The chemical problem at this site was how to cover an exposed patch of isoleucine, proline and alanine while satisfying the glutamines and backbone groups mixed in with it. The target was a DUF4242 domain-containing protein from a Chloroflexota bacterium, and the binder was a 94-residue minibinder. None of these binders was made or assayed, so all structures and binding effects are predictions.

Target sequence: MLGDTTPGFSTGLSTLPDSLARRSAHNGRSVSLFIVDRIIPGLTVQQLGIAQHAMVESARRLGGNGARIRYIRSTLIPAQSRCLCLFEADHRNLVRTVNETAQFPFSRIDEALELATPLTVTAT

Starting binder: MKDLEFDFDVKLKSDELSEKEIEKKVKKLIKKLKKVFKKKPESKEKKAFILDVHLKQALYKLFGKKFKVDVKEEDGILSVKISNDKDSFEFYIK

A model of the two together, with the target as the first chain:
């Protein structure tokens, strides 16, 4: 009677079907997210682009050897001299290997959780 | 300044830090760079990129300051000039 009416914290109503559809590109399997945090004063967008290509190439080589790892994006915060690079991977050591092979220095690598914008919140 | 294989000769100019403190931090910087360059870079452009970003990160960590880094290569020797308003460091990699 009331047991099935638990207030859902999955309020978007878009999480189940969309999540399954998106995960089919990964054979229905999830990987973890990692943020690589670095402080490099004066890092330019052009230099970040060079590092981006190197990290993508390193991840591609590991993927060719069966590892699941992908570079997703970087966020540059110039006021903090800080660059955050987002990866998905099976484990942290893959992310470490990519960044070390690219010789792009970092302070730490942390597992992360990401919340997407709710899909139904665009109207008044 | 006398150059050795992979040595770092340092010229110092600083209004705020003791020479002894600067030397201690520069030794740490050099040790980090030697580790980074155990694997030879694929190209001159890659070497310059790696050096610039590693120096900027390490200098900020060691000194808490932002520095301009200028790298030039002549005759197989990298000249690295590091400066800001108050401090100037120069060293060479061979």
């Amino acid at each position: 009677m009331l047991g099935d009416t638990t207030p859902g914290f999955s309020t978007g109503l878009s999480t189940l079907p969309d999540s399954l559809a998106r995960r089919s590109a990964h054979n229905g399997r999830s990987v973890s997210l990692f943020i690589v945090d670095r402080i490099i004063p004066g890092l330019t967008v052009q230099q970040l682009g060079i590092a981006q290509h190197a990290m993508v190439e390193s991840a591609r080589r590991l993927g060719g050897n069966g590892a699941r790892i992908r570079y997703i994006r970087s966020t540059l915060i110039p006021a903090q001299s800080r660059c955050l690079c987002l990866f998905e991977a099976d484990h942290r050591n893959l992310v470490r290997t990519v960044n070390e092979t690219a010789q792009f220095p970092f302070s730490r690598i942390d597992e992360a959780l990401e919340l997407a914008t709710p899909l139904t919140v665009t109207a008044t | 300044m006398k150059d050795l294989e992979f040595d770092f000769d340092v010229k110092l100019k600083s209004d705020e830090l003791s020479e002894k403190e600067i030397e201690k931090k520069v030794k740490k910087l050099i040790k980090k760079l030697k580790k980074v360059f155990k694997k030879k870079p694929e190209s001159k452009e890659k070497k310059a990129f790696i050096l610039d970003v590693h120096l900027k990160q390490a200098l900020y960590k060691l000194f808490g300051k932002k520095f301009k880094v200028d790298v030039k290569e002549e005759d197989g020797i990298l000249s690295v000039k590091i400066s800001n308003d108050k401090d100037s460091f120069e060293f060479y990699i061979k």

The binder's second helix made most of the starting contacts. Phe49 lay against a target helix at Gln47, Ile50 and Ala51, and Asp52 hydrogen-bonded to that glutamine. Binder residues Ile50, Val53, His54, Lys56, Gln57 and Tyr60 spread over the target's Ile39, Ile40, Pro41, Gln103 and Pro105.

All substitutions were in the binder. Each mutant was compared with its parent, the best design up to that point.

## Mutant 1

Isoleucine 50 to lysine with glutamine 57 to isoleucine ranked far worse. The old side chains had rested on the target, Ile50 on Gln103 and Gln57 on Ile40 and Pro105, whereas the mutant had no reliable binding mode. Adding a charge at one contact or removing a polar amide at the other could have been responsible.

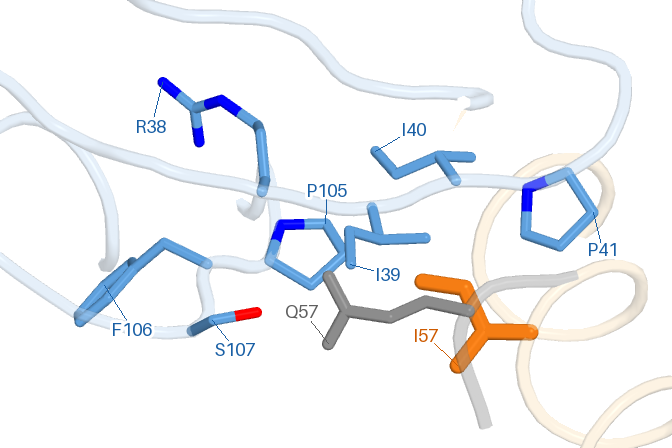
Glutamine 57 to isoleucine, with the old side chain gray, the new one orange and target residues, including Ile40 and Pro105, blue. Only one of the repeated predictions is pictured each time, with dashes for its possible hydrogen bonds; the description keeps to bonds found in a majority of the models.

## Mutant 2

Changing phenylalanine 49 to glutamate and lysine 56 to alanine was expected to hurt badly, and no dependable complex emerged. A carboxylate was probably a poor replacement for a ring covering the target's Ile50 and Ala51, while alanine lacked lysine's reach toward target Pro41.

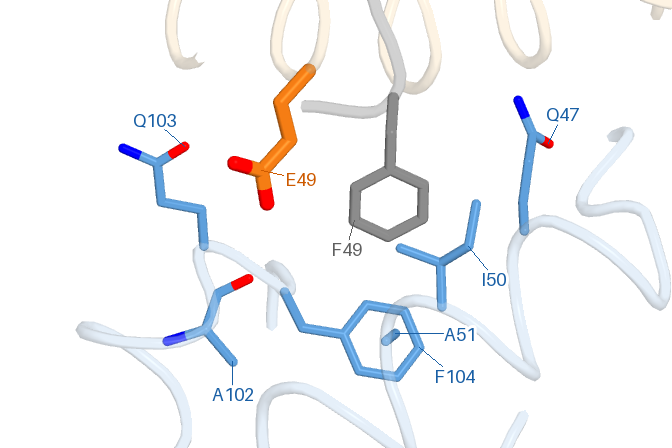
Phenylalanine 49 to glutamate beside target Gln47, Ile50 and Ala51.

## Mutant 3

With valine 36 to glutamine and glutamine 57 to isoleucine, the modelled interaction got much weaker, and the binder's placement became uncertain. Val36 had hydrogen-bonded to target Gln103 through its backbone, which glutamine could also do in principle. That cast more suspicion on Ile57.

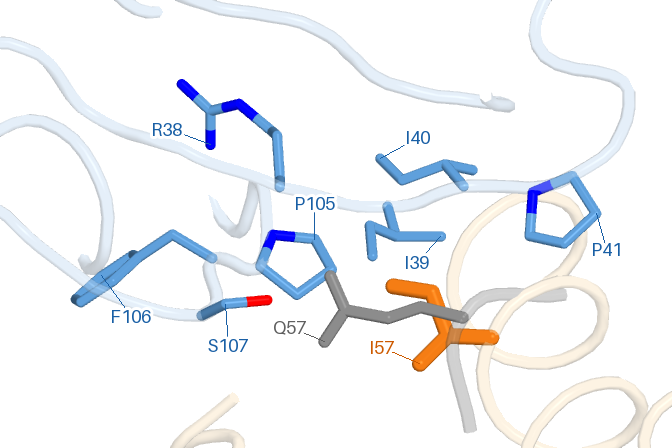
Glutamine 57 to isoleucine near target Ile40, Pro105 and Phe106.

## Mutant 4

Aspartate 52 to proline, tyrosine 60 to isoleucine and lysine 66 to tyrosine gave a far worse ranking, with no trustworthy pose. Proline could not supply Asp52's hydrogen bond to target Gln47 and tends to disrupt helices. The other substitutions both altered contacts with target Pro41, so the cause was unresolved.

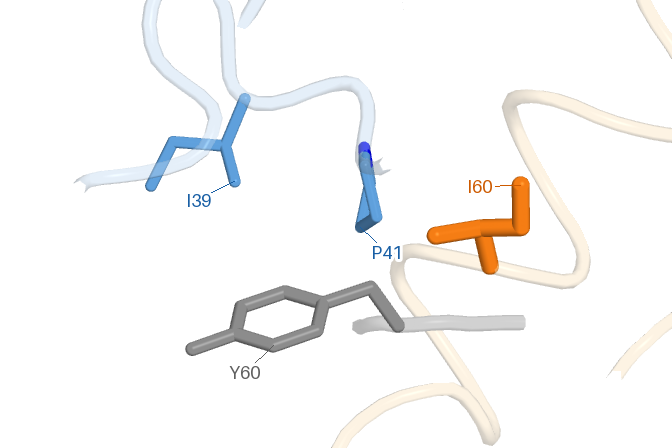
Tyrosine 60 to isoleucine by target Ile39 and Pro41, with the mutant overlaid on the parent's pose.

## Mutant 5

The mutant carrying lysine 39 to tyrosine, lysine 46 to phenylalanine and glutamine 57 to isoleucine was expected to be a much weaker binder. The lysines had only grazed target Gln103 and Ala54, leaving position 57 as the one substantial contact changed. Again no convincing complex formed.

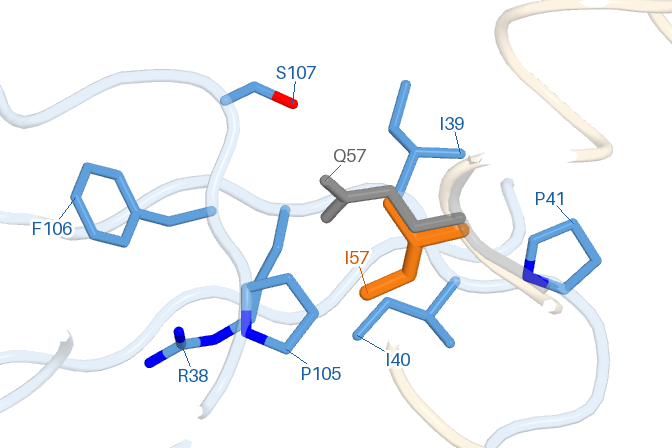
Glutamine 57 to isoleucine near target Ile40 and Pro105, superimposed on the parent's pose.

## Mutant 6

Valine 36 to leucine, histidine 54 to glutamine and lysine 56 to arginine were together predicted to bind far more weakly. No pose was secure enough to interpret. Two changes were conservative, but glutamine removed the flat ring that had lain against target Gln103 and Pro105, a possible cause.

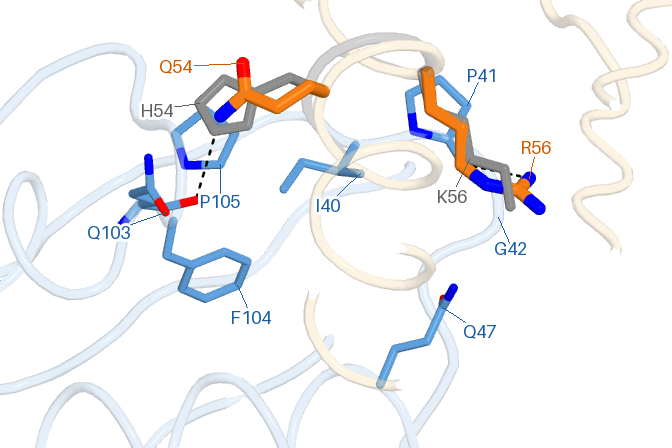
Lysine 56 to arginine and histidine 54 to glutamine among target Pro41, Gln103 and Pro105.

## Mutant 7

Isoleucine 50 to leucine plus lysine 56 to leucine ranked worse, without a well-defined docking position. Leucine offered hydrocarbon to replace the old contacts with target Gln103 and Pro41, so the result suggested that shape, or lysine's charge, also mattered.

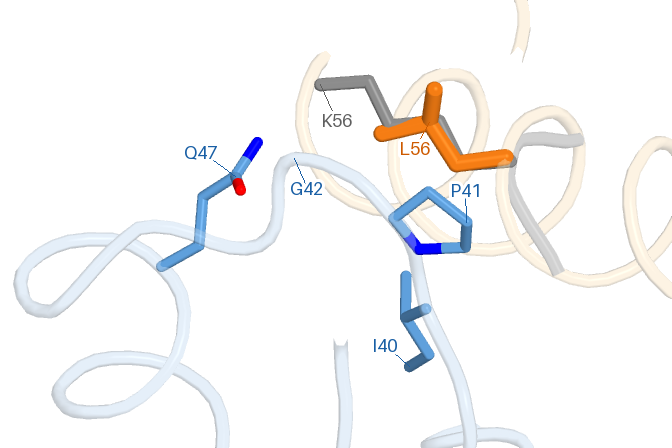
Lysine 56 to leucine next to target Ile40 and Pro41.

## Mutant 8

Pairing isoleucine 50 to histidine with glutamine 57 to isoleucine made the modelled interaction much weaker. Nothing reliable replaced the old packing on target Gln103, Ile40 and Pro105. Ile57 had now fared poorly with varied partners, perhaps because its branched, nonpolar side chain fitted badly beside exposed target backbone.

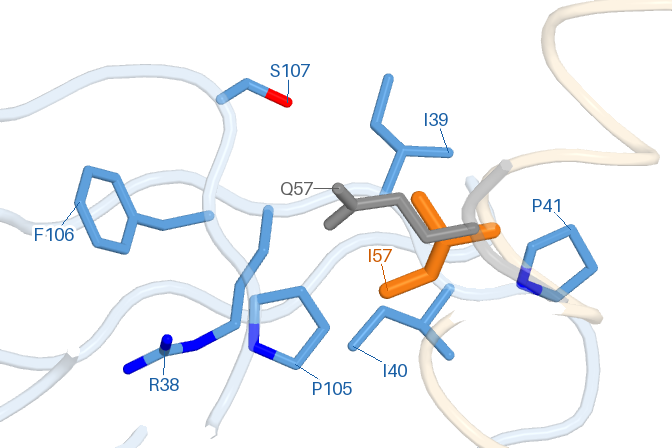
Glutamine 57 to isoleucine near target Ile39, Ile40 and Pro105, laid onto the parent's pose.

## Mutant 9

Phenylalanine 49 to methionine with glutamine 57 to histidine was predicted to bind more tightly, and became the parent. Met49 kept the ring's contacts with the target helix. His57 gave up target Ile40 but hydrogen-bonded to the backbone of Ile39 and packed against Pro105 and Phe106, a plausible benefit of a polar ring.

Elsewhere, binder Lys39 gained hydrogen bonds to target Thr101 and Gln103, and binder Glu45 reached target Ile50. Neither substitution could be credited alone.

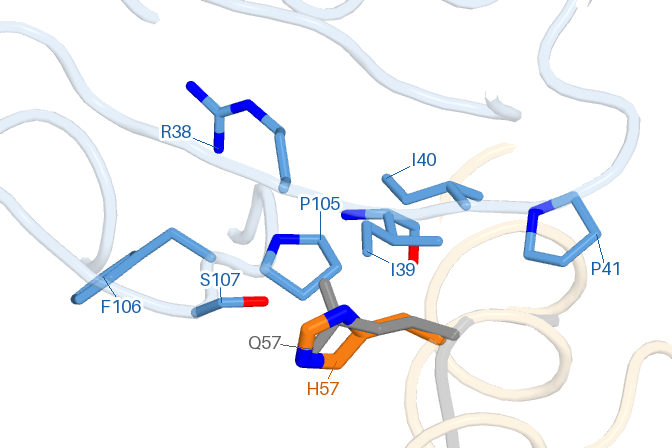
Glutamine 57 to histidine beside target Ile39, Pro105 and Phe106.

## Mutant 10

Valine 53 to leucine with histidine 57 to glutamine ranked about the same, so the parent stayed. Leu53 traded target Ile40 for Gln47, keeping Phe104 and Pro105. Gln57 covered Ile40 and hydrogen-bonded to the target backbone at Phe106 instead of Ile39. Either polar side chain could apparently serve at 57, at least with these partners.

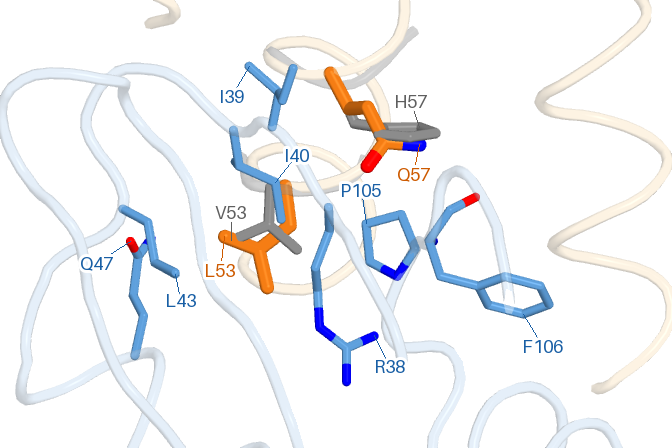
Histidine 57 to glutamine and valine 53 to leucine among target Ile40, Gln47, Pro105 and Phe106.

## Mutant 11

Isoleucine 50 to arginine and histidine 57 to isoleucine were expected to hurt severely, and left no credible pose. Isoleucine could not reproduce histidine's hydrogen bond to target Ile39, while arginine put a bulky charge where a compact side chain had met target Gln103.

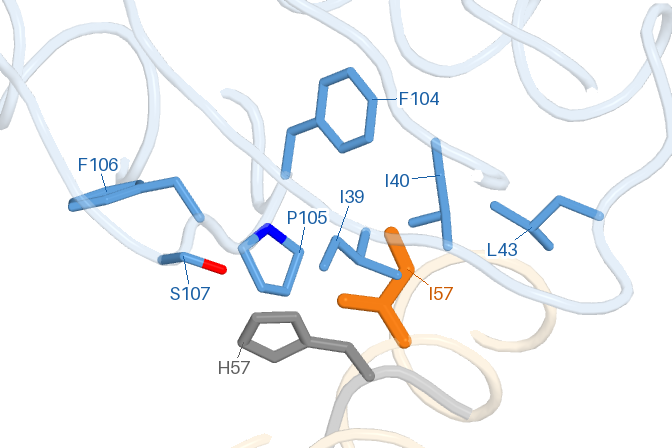
Histidine 57 to isoleucine near target Ile39, Pro105 and Phe106.

## Mutant 12

Glutamate 45 to methionine with lysine 66 to asparagine left the predicted binding essentially unchanged and was not kept. Met45 lost the contact with target Ile50. Asn66 still touched target Pro41 but lacked lysine's hydrogen bond to Ser81, and binder Lys39 lost its bond to target Thr101. These peripheral contacts seemed dispensable.

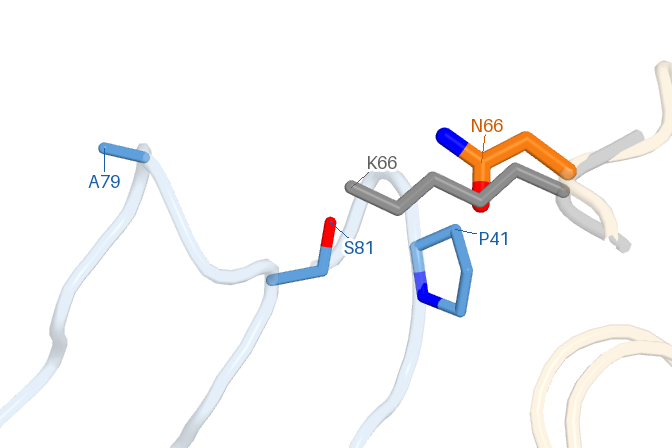
Lysine 66 to asparagine by target Pro41 and Ser81.

## Mutant 13

Glutamate 42 to tyrosine plus serine 79 to lysine strengthened the modelled interaction, and both were carried forward. Neither old residue had steadily touched the target, nor did Lys79, while Tyr42 just brushed target Thr101 and Gln103.

Around target Gln103, binder His54 gained a hydrogen bond and Val36 switched from backbone bonding to packing, while binder Lys39 lost its bonds there and to Thr101. The benefit may therefore have been indirect.

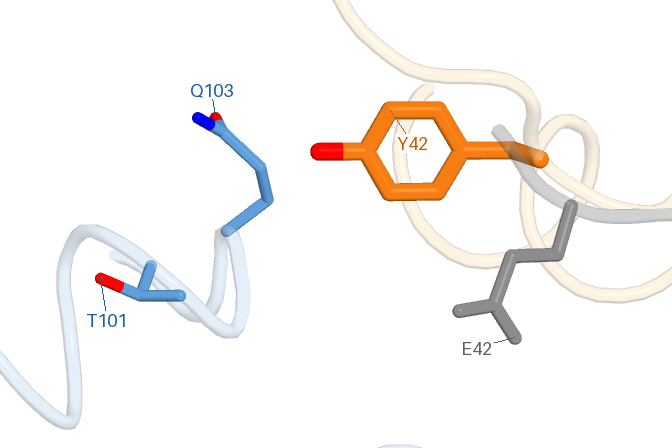
Glutamate 42 to tyrosine near target Thr101 and Gln103.

## Mutant 14

Methionine 49 to phenylalanine, isoleucine 82 to valine and serine 83 to threonine made no appreciable difference to the ranking, and the parent remained. Phe49 covered the same target residues as methionine, Gln47, Ile50 and Ala51. The two strand positions stayed clear of the target.

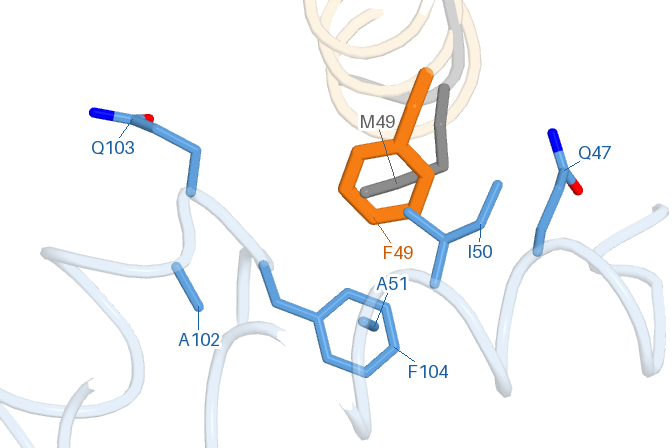
Methionine 49 to phenylalanine against target Gln47, Ile50 and Ala51.

## Mutant 15

Histidine 54 to methionine, histidine 57 to tryptophan and lysine 66 to histidine produced what was expected to be a weaker binder. Trp57 added packing on target Ile40, binder Val53 gained contacts, and His66 still met target Pro41. Met54 packed on target Gln103 and Pro105 but lost histidine's hydrogen bonds to the glutamine's side chain and backbone. The extra packing probably failed to repay that loss.

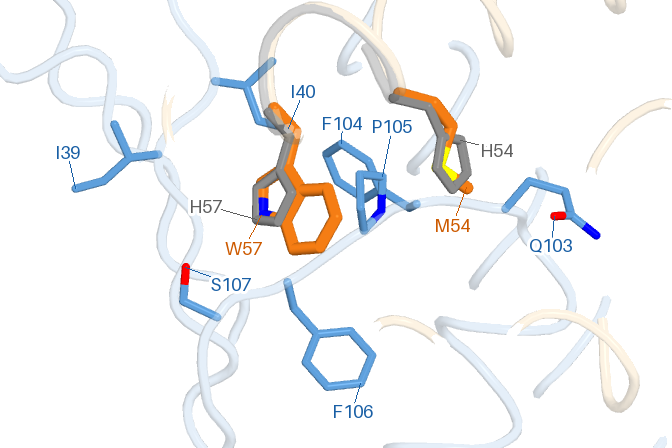
Histidine 57 to tryptophan and histidine 54 to methionine among target Ile40, Gln103, Pro105 and Phe106.

## Mutant 16

Methionine 49 to phenylalanine, isoleucine 82 to valine and tyrosine 92 to lysine ranked better, making this the new parent. Phe49 kept methionine's contacts, and binder Lys56 gained packing on target Ile40. Mutant 14 had shared the first two substitutions, which pointed to adding Lys92 or retaining Ser83. Neither touched the target steadily, so the contacts did not explain the difference.

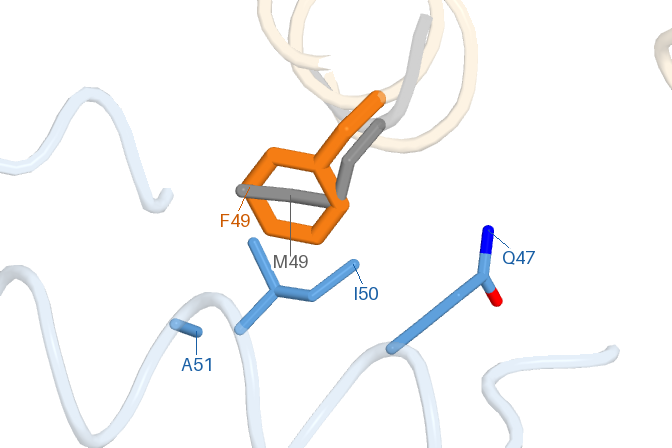
Methionine 49 to phenylalanine beside target Gln47, Ile50 and Ala51.

## Mutant 17

Valine 10 to leucine, lysine 44 to serine and isoleucine 93 to leucine were expected neither to help nor to hurt, and were dropped. None of these positions had a lasting target contact before or after.

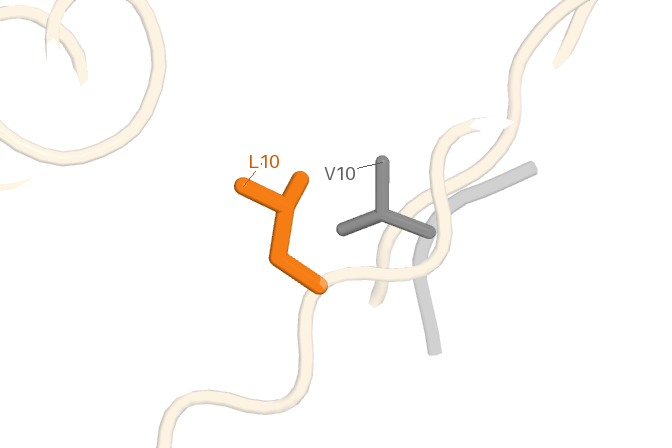
Valine 10 to leucine, with no target residue close enough to draw.

## Mutant 18

With leucine 33 to arginine, phenylalanine 49 to leucine and lysine 56 to asparagine, the binder was predicted to bind more weakly. Arg33 turned a glancing contact with target Gln103 into a hydrogen bond, but the pose shifted and binder His54 lost its bonds to that residue. Leu49 no longer reached target Ala51, Asn56 lost target Ile40, and Lys66 left target Pro41. The shorter side chains may have seated the helix less well.

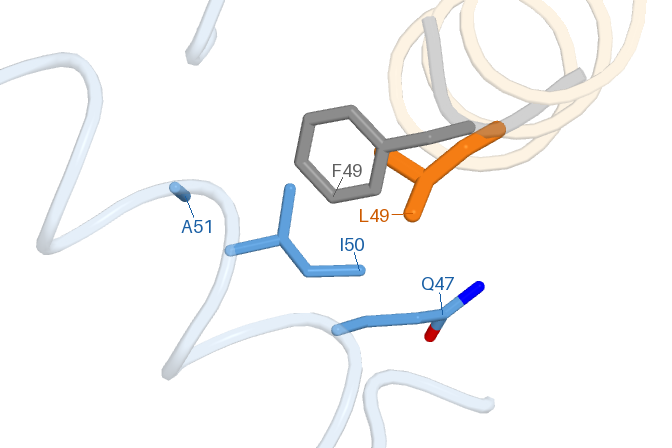
Phenylalanine 49 to leucine by target Gln47, Ile50 and Ala51.

## Mutant 19

Phenylalanine 49 to tyrosine with isoleucine 50 to asparagine ranked far worse. Tyr49 retained the ring's contacts, and Asn50 replaced packing on target Gln103 with a hydrogen bond. Binder His54 lost its bond to that side chain, and Lys56 lost target Ile40. Easing a like-charge approach between binder Lys40 and target Arg61 did not compensate. Burying more polar groups may have been costly, though the size of the drop was hard to explain.

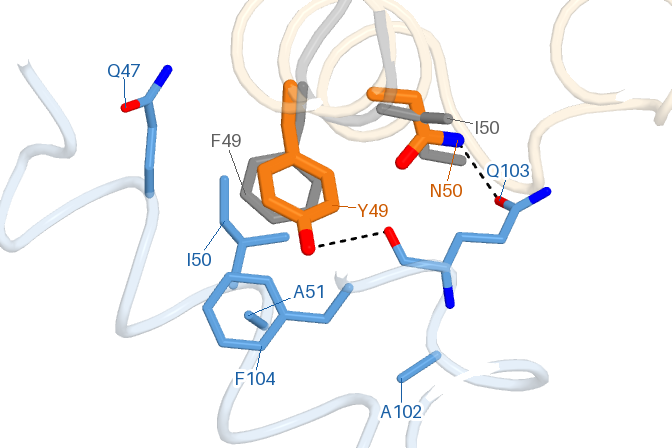
Phenylalanine 49 to tyrosine and isoleucine 50 to asparagine near target Ile50, Ala51 and Gln103.

## The final design and the site's preferences

Mutant 16 was the best overall, ranking far better than the start with a confidently predicted interface. It carried Tyr42, His57, Lys79, Val82 and Lys92, with position 49 back at phenylalanine.

Final binder: MKDLEFDFDVKLKSDELSEKEIEKKVKKLIKKLKKVFKKKPYSKEKKAFILDVHLKHALYKLFGKKFKVDVKEEDGILKVKVSNDKDSFEFKIK

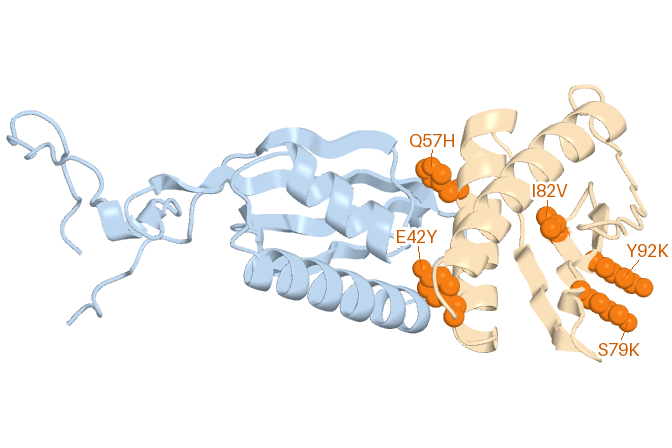
The final complex, with the target pale blue, the binder pale orange and side chains that differ from the start as orange spheres.

The predictions favored a helix presenting hydrophobic side chains alongside well-placed hydrogen bonders. Binder position 49 suited phenylalanine or methionine, spanning target Gln47, Ile50 and Ala51. Isoleucine at 50 and histidine at 54 engaged target Gln103, by packing and hydrogen bonding respectively. Position 57 suited histidine or glutamine, able to pack on target Pro105 and bond to nearby backbone.

Around these, binder Asp52 bonded to target Gln47, valine or leucine at 53 covered target Pro105, and Lys56 and Tyr60 covered the target's Ile39 to Pro41 stretch.

The predictions argued against isoleucine at 57, proline within the helix, and shorter or more polar side chains at 49. Every mutant replacing the binder's Ile50, His54 or Lys56 also ranked worse. Because substitutions always came in combination, these preferences were inferred from patterns across mutants.